An exposed β-strand poses a particular chemical problem. Its backbone amides and carbonyls want hydrogen bonds in exact register, while the side chains around it mix greasy, polar and charged groups. A binder has to satisfy both at once. Our site presented this problem on an endonuclease/exonuclease/phosphatase domain-containing protein from the grapevine, Vitis vinifera.

The target sequence: MKIISWNVRGLGSSNKRRVIKDFLRLEKPDVVMIQETKKEKCDRRLVGSVWTVRNKDWVILPACGASGGILFIWDSKKLSKEEVVLGSFSISVKFALEDVDLFGFLQFMVQIVPHLGRIFGWNFMTFMV

The starting design, a 63-residue minibinder: MPPKYYRQVVQPFPDGSVRIIAIFADTEEELERKYEEARRRGFIGPETKQIGDEVVSIIRIKQ

Every structure and effect described here came from a computed prediction of the interface, and none was measured.

At the start, the binder's fourth strand paired with the target's first, with binder S57, I59 and I61 bonding to the backbone of target S5, I3 and M1. Binder I51 and V56 rested against target W6 and F23, and salt bridges joined binder K49 to target E27 and binder E54 to target K16. In each round, a script mutated the running best.

## Round 1: Strands 2 and 4

With A22→G + F24→Y + I61→V, the binder was predicted to bind the target more strongly, and it became the running best.

On strand 2, A22 had only grazed target N123, whereas glycine made a backbone hydrogen bond with target Q111. F24 had brushed target N7. Tyrosine, the same ring with a hydroxyl, hydrogen-bonded to N7 and lay against target I112 and V113. On strand 4, valine kept the backbone bond to target M1 and traded contact with I3 for F108. Strand 2 seemed better seated, though no single mutation could take the credit.

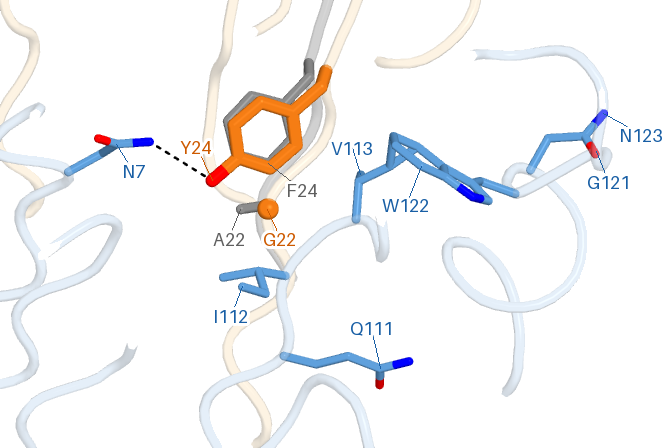
F24→Y and A22→G near target N7, Q111, I112 and V113, with old side chains in gray, new ones in orange and target residues in blue. Only one of the repeated predictions is pictured each time, with dashes for its possible hydrogen bonds; the discussion ignores those that don't recur across predictions.

## Round 2: Positions 19, 43 and 56

The R19→I + F43→L + V56→I variant's predicted affinity sank far below the running best.

R19, on strand 2, had leaned on target M109, but isoleucine met target F108 in a different binding pose. In a loop, leucine lost the contact F43 had made with target F127. I56 still touched target W6 and F23. Either the lost aromatic contact or the new hydrophobe at 19 might have unsettled the arrangement.

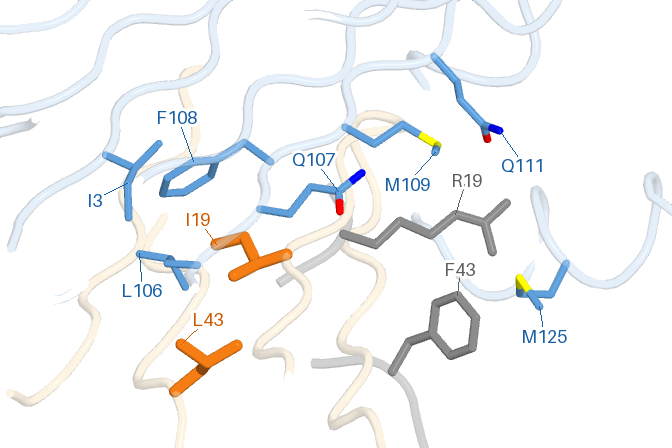
R19→I and F43→L, with target residues including F108 and M109.

## Round 3: Three charged residues

The binder with R19→L + D26→N + E37→R was a much weaker predicted hit than the running best.

Again the pose changed, with L19 joining target I3, L106 and F108 instead of M109. Neutral asparagine gave up the salt bridge from loop residue D26 to target R118. Position 37, on the helix, made no stable contact either way. I suspected that a greasy residue at 19 was drawn toward a different hydrophobic patch, though the lost salt bridge could also have mattered.

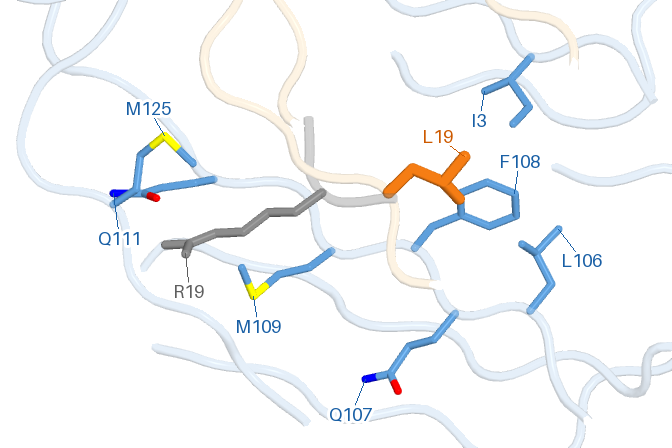
R19→L, with target I3, L106, F108 and M109.

## Round 4: Positions 25, 34 and 54

A25→E + K34→R + E54→I sharply weakened predicted affinity.

The variant could not be placed reliably, so only the old contacts could guide us. Besides its salt bridge to target K16, E54 had hydrogen-bonded to W6 and touched V8, and isoleucine could supply neither polar interaction. A25 on strand 2 and K34 on the helix had both been near target R118. The cause remained unresolved.

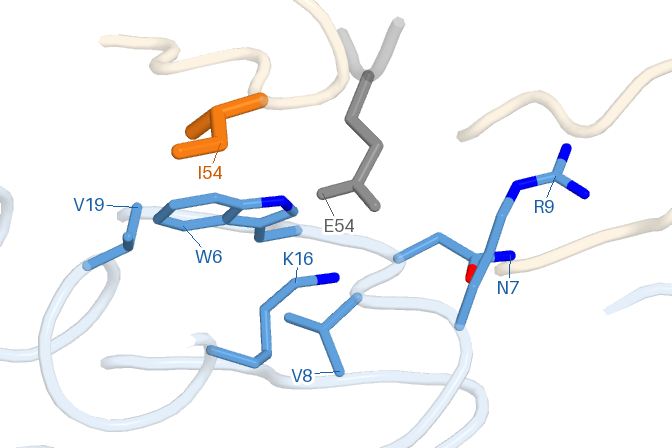
E54→I laid onto the earlier design's pose, near target W6, V8 and K16.

## Round 5: Position 19

Given R19→K alone, the binder was expected to bind about as strongly, and the running best stayed in place.

Lysine lay against target M109 as arginine had. Both offer a long aliphatic stem ending in a positive charge, so arginine's guanidinium group appeared dispensable at this stage.

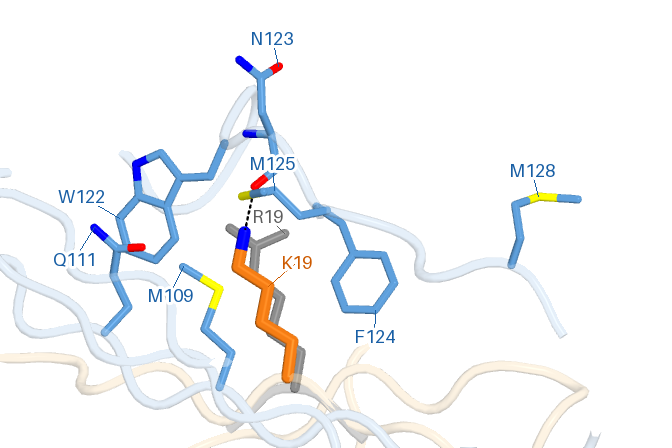
R19→K beside target M109, Q111 and F124.

## Round 6: Positions 20, 24 and 51

The computed affinity of I20→F + Y24→G + I51→Y fell well below the running best.

I20 had touched target M33 and made backbone bonds with M109 and Q111. Phenylalanine reached I3, M33 and F108, but those bonds disappeared. Glycine erased the contacts of Y24, and on strand 3, Y51 kept target F23 while exchanging W6 for V19. The pose shifted, and binder K4, Q8 and S17 lost hydrogen bonds. Added bulk apparently could not compensate for a loosened strand 2.

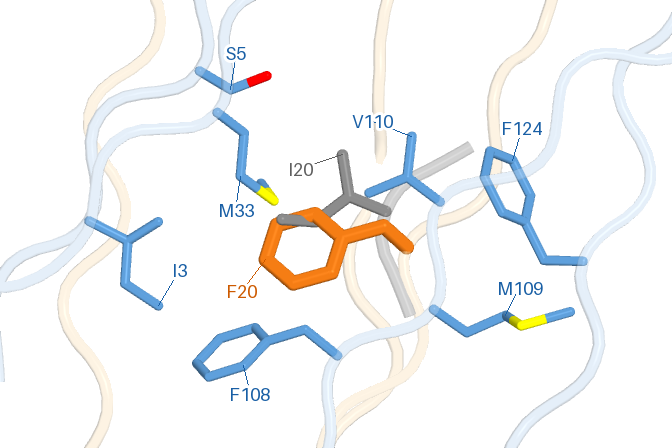
I20→F, with target I3, M33, F108 and M109.

## Round 7: Position 54

The binder with E54→K came out as a comparable predicted hit, and the mutation was not kept.

Reversing this strand 4 charge removed the salt bridge to target K16 and the hydrogen bond to W6. Lysine settled against target R9, while binder P3, F13 and I20 gained contacts elsewhere, perhaps in compensation. So the loss of those polar interactions was unlikely to explain round 4 by itself.

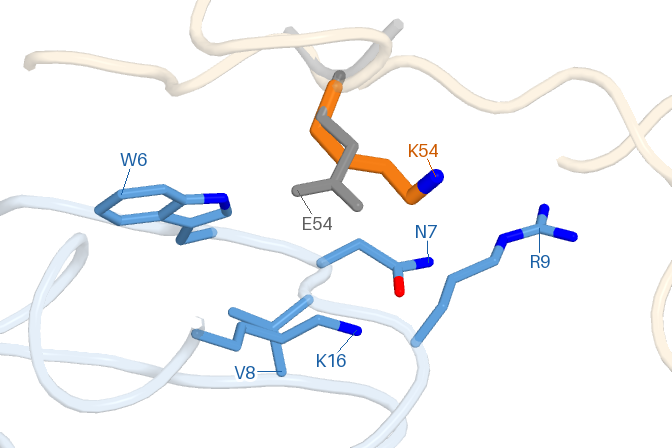
E54→K among target W6, V8, R9 and K16.

## Round 8: Positions 8, 49 and 63

Q8→R + K49→Y + Q63→K greatly reduced the modelled affinity.

On strand 1, arginine preserved the hydrogen bonds of Q8 to target S5 and Q35, but not its close fit against S5. Y49 stayed on target F23 without the salt bridge to E27, and the terminal residue remained marginal. As the pose shifted, binder S17 and V18 lost their bonds to the backbone of target Q107 and M109. The damage thus seemed to spread to strand 2.

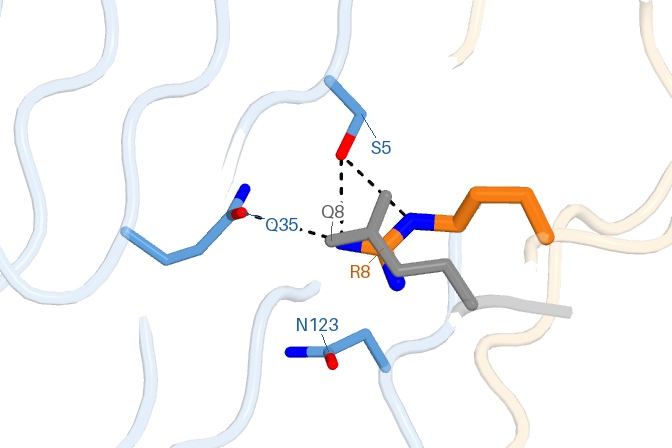
Q8→R near target S5 and Q35.

## Round 9: Positions 8, 15 and 21

With Q8→E + D15→N + I21→L, the binder was predicted to bind more strongly, and all three mutations were carried forward.

E8 retained the hydrogen bond to target S5 but lost Q35. Loop residue 15 went from grazing target F105 and L106 to no stable contact, and position 21 moved from brushing Q111 to brushing M109 and F124. These local changes hardly explained the gain. Elsewhere, binder Y24 acquired a hydrogen bond to target E36 and P3 a backbone bond to R9, although G22 lost its bond to Q111.

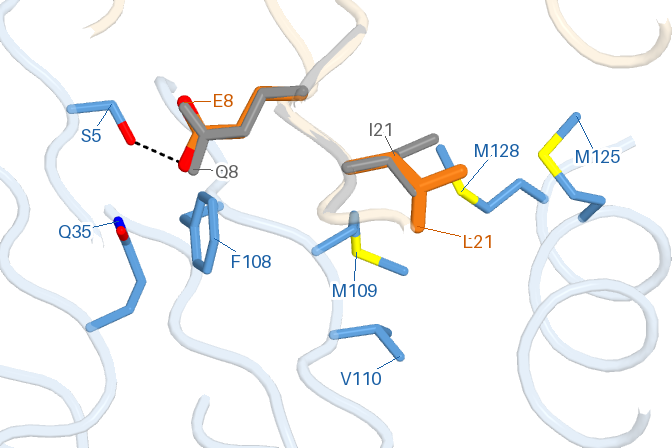
I21→L and Q8→E, with target S5, Q35 and M109.

## Round 10: Strands 1 and 4

The E8→F + E54→M + V56→T variant's expected affinity dropped far below the running best.

No trustworthy pose emerged. Phenylalanine could not reproduce the hydrogen bond from E8 to target S5, and methionine lacked the carboxylate of E54. Threonine put a hydroxyl where V56 had met target W6 and F23. Since position 54 had tolerated lysine, I leaned toward the other mutations as causes, without being able to separate them.

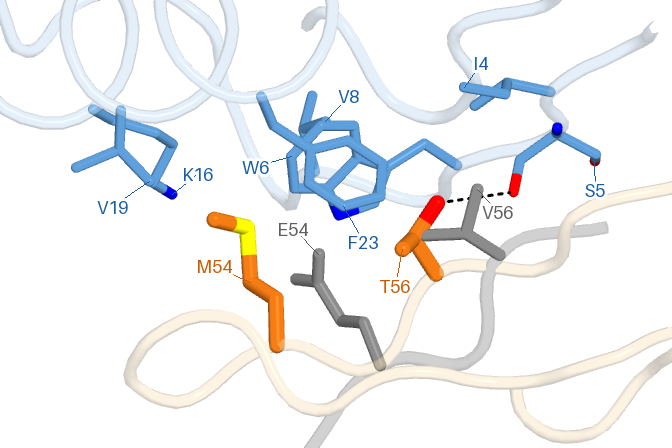
E54→M and V56→T, with target W6, K16 and F23.

## Round 11: Position 30

The binder with E30→D was, by prediction, a comparable hit, and we kept the running best.

This helix residue held no lasting target contact in either form, so shortening it while keeping its charge plausibly mattered little. Binder I58 lost contact with target I4 at no evident cost.

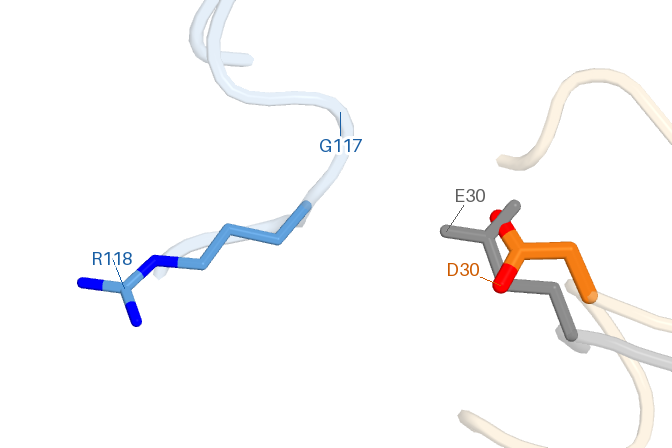
E30→D, with target G117 and R118.

## Round 12: Positions 8, 19 and 63

E8→D + R19→M + Q63→I severely weakened the computed affinity.

Aspartate, one methylene shorter than glutamate, no longer reached target S5. In a changed pose, M19 left target M109 for I3, L106 and F108, the patch leucine had found. Terminal residue 63 moved from target L97 to M1 and F103. Methionine is long and flexible like lysine, which suggested that length alone was insufficient at 19.

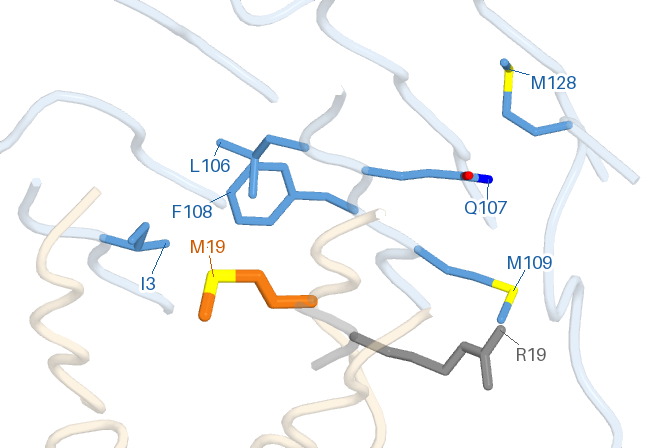
R19→M, with target I3, L106, F108 and M109.

## Round 13: Strands 1 and 2

Carrying Q11→R + V18→L + L21→F, the binder was predicted to bind about as strongly, so these mutations were left behind.

Position 11 stayed clear of the target. Where V18 had made only glancing contacts, leucine touched target F108 and formed backbone bonds with Q107 and M109. F21 moved from the fringe of M109 and F124 onto target Q111, while binder Q63 lost L97. The larger side chains fitted, but the added contacts brought no predicted advantage.

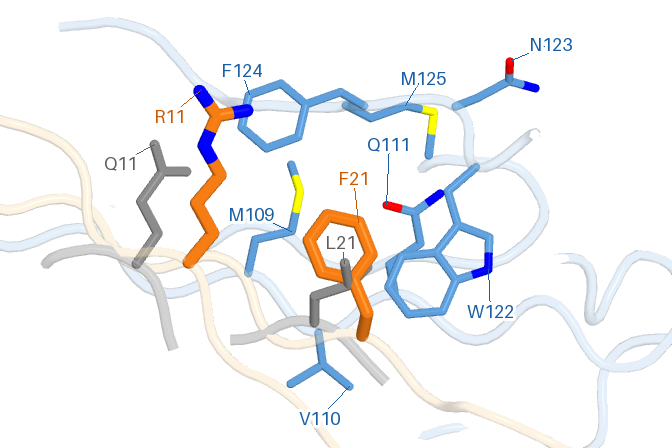
L21→F and Q11→R, with target M109, Q111 and F124.

## Round 14: The helix

Predicted affinity for E30→L + K34→V + R41→P ended far beneath the running best.

The model found no dependable pose. Of the three residues, only K34 had made steady contact, against target W122. Proline lacks the amide hydrogen a helix needs, and valine is a poor helix former, so the trouble may have lain in the binder's own fold.

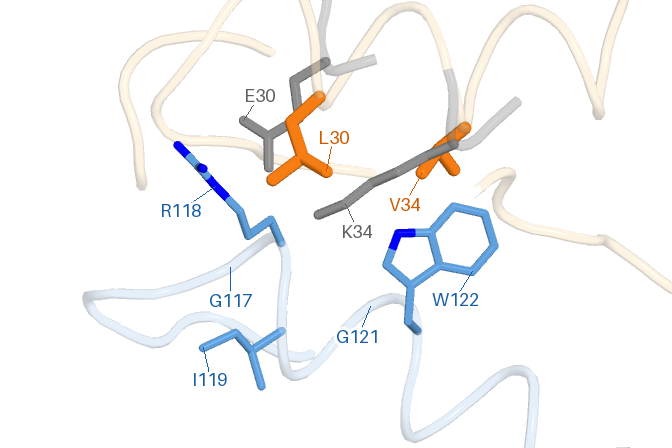
K34→V and E30→L laid onto the earlier design's pose, with target R118 and W122.

## Round 15: Position 60

The binder with R60→W was a stronger predicted hit and took over as the running best.

On strand 4, arginine had placed its positive charge close to target K2. Tryptophan removed that likely repulsion and laid a broad ring against the lysine, a plausible reason for a gain we could assign to one mutation. Binder E8 also bonded to target Q35, N15 to the backbone of F105, and I20 touched V110. Binder Y24 lost its packing against target E36, and Q63 its contact with L97.

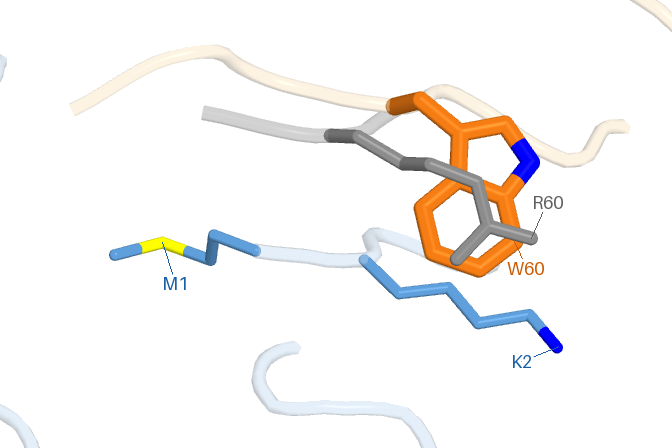
R60→W beside target M1 and K2.

## Round 16: Positions 8, 19 and 37

E8→R + R19→Y + E37→Q cut predicted affinity steeply.

The binder's placement was too uncertain to interpret. E8 had been hydrogen-bonding to target S5 and Q35, while R19 had lain across M109 and F124 and bonded to Q111. E37 had merely skimmed target F120. Disturbing two well-connected polar residues together seemed the likeliest explanation.

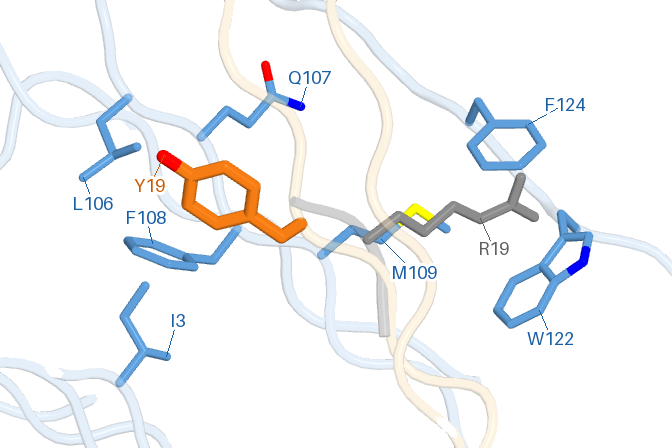
R19→Y, with target F108, M109 and F124.

## Round 17: Positions 19, 23 and 51

With R19→M + I23→L + I51→K, the binder was expected to bind much less strongly.

M19 again abandoned the arginine's partners for target I3, L106 and F108 in a different pose. On strand 2, position 23 went from the edge of target V113 to L102. K51 still touched W6 and F23, though it brought a charge to that aromatic surface. The same relocation of residue 19 had now appeared with different accompanying mutations, strengthening the case against a hydrophobe there.

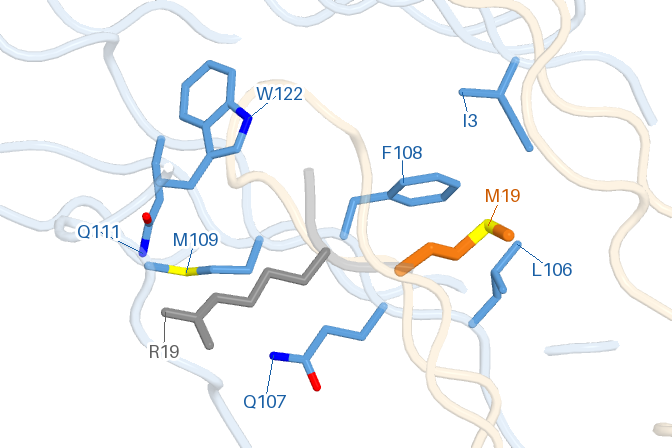
R19→M, with target I3, L106, F108, M109 and Q111.

## What the target asked for

The best design overall came from round 15 and carried Q8→E + D15→N + I21→L + A22→G + F24→Y + R60→W + I61→V. It was predicted to bind far more strongly than the start, with a confidently modelled interface.

The final sequence: MPPKYYREVVQPFPNGSVRILGIYADTEEELERKYEEARRRGFIGPETKQIGDEVVSIIWVKQ

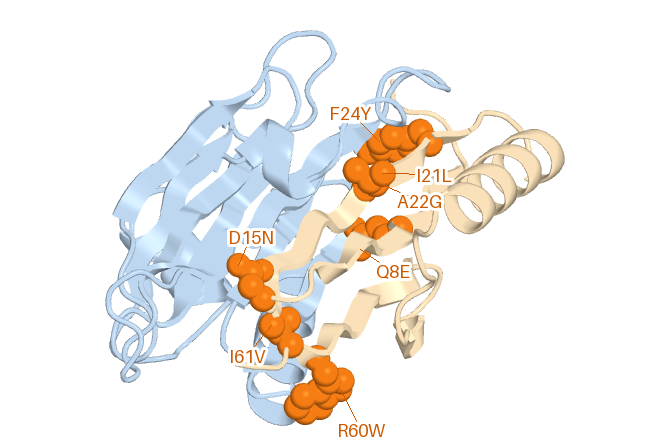
The whole final complex, with the target in pale blue, the binder in pale orange and side chains that differ from the start as orange spheres.

The predictions favored a binder that paired with two target strands. Binder S57, I59 and V61 bonded to the backbone of target S5, I3 and M1, while V18, I20 and G22 ran along target Q107 to V113. Around that framework, the favored designs had aliphatic I20 against target M33, and I51 and V56 against W6 and F23. They offered tyrosine at 24 to target N7 and E36, glutamate at 8 to S5 and Q35, and lysine at 49 to E27. Most of these preferences rested on combined mutations.

The single mutations gave the clearest guidance. The predictions preferred tryptophan to arginine at binder position 60, beside target K2, accepted either charge at 54, and accepted arginine or lysine at 19. They argued, less directly, against hydrophobic residues at 19, helix-breaking substitutions, and changes that pulled strand 2 away from its backbone partners.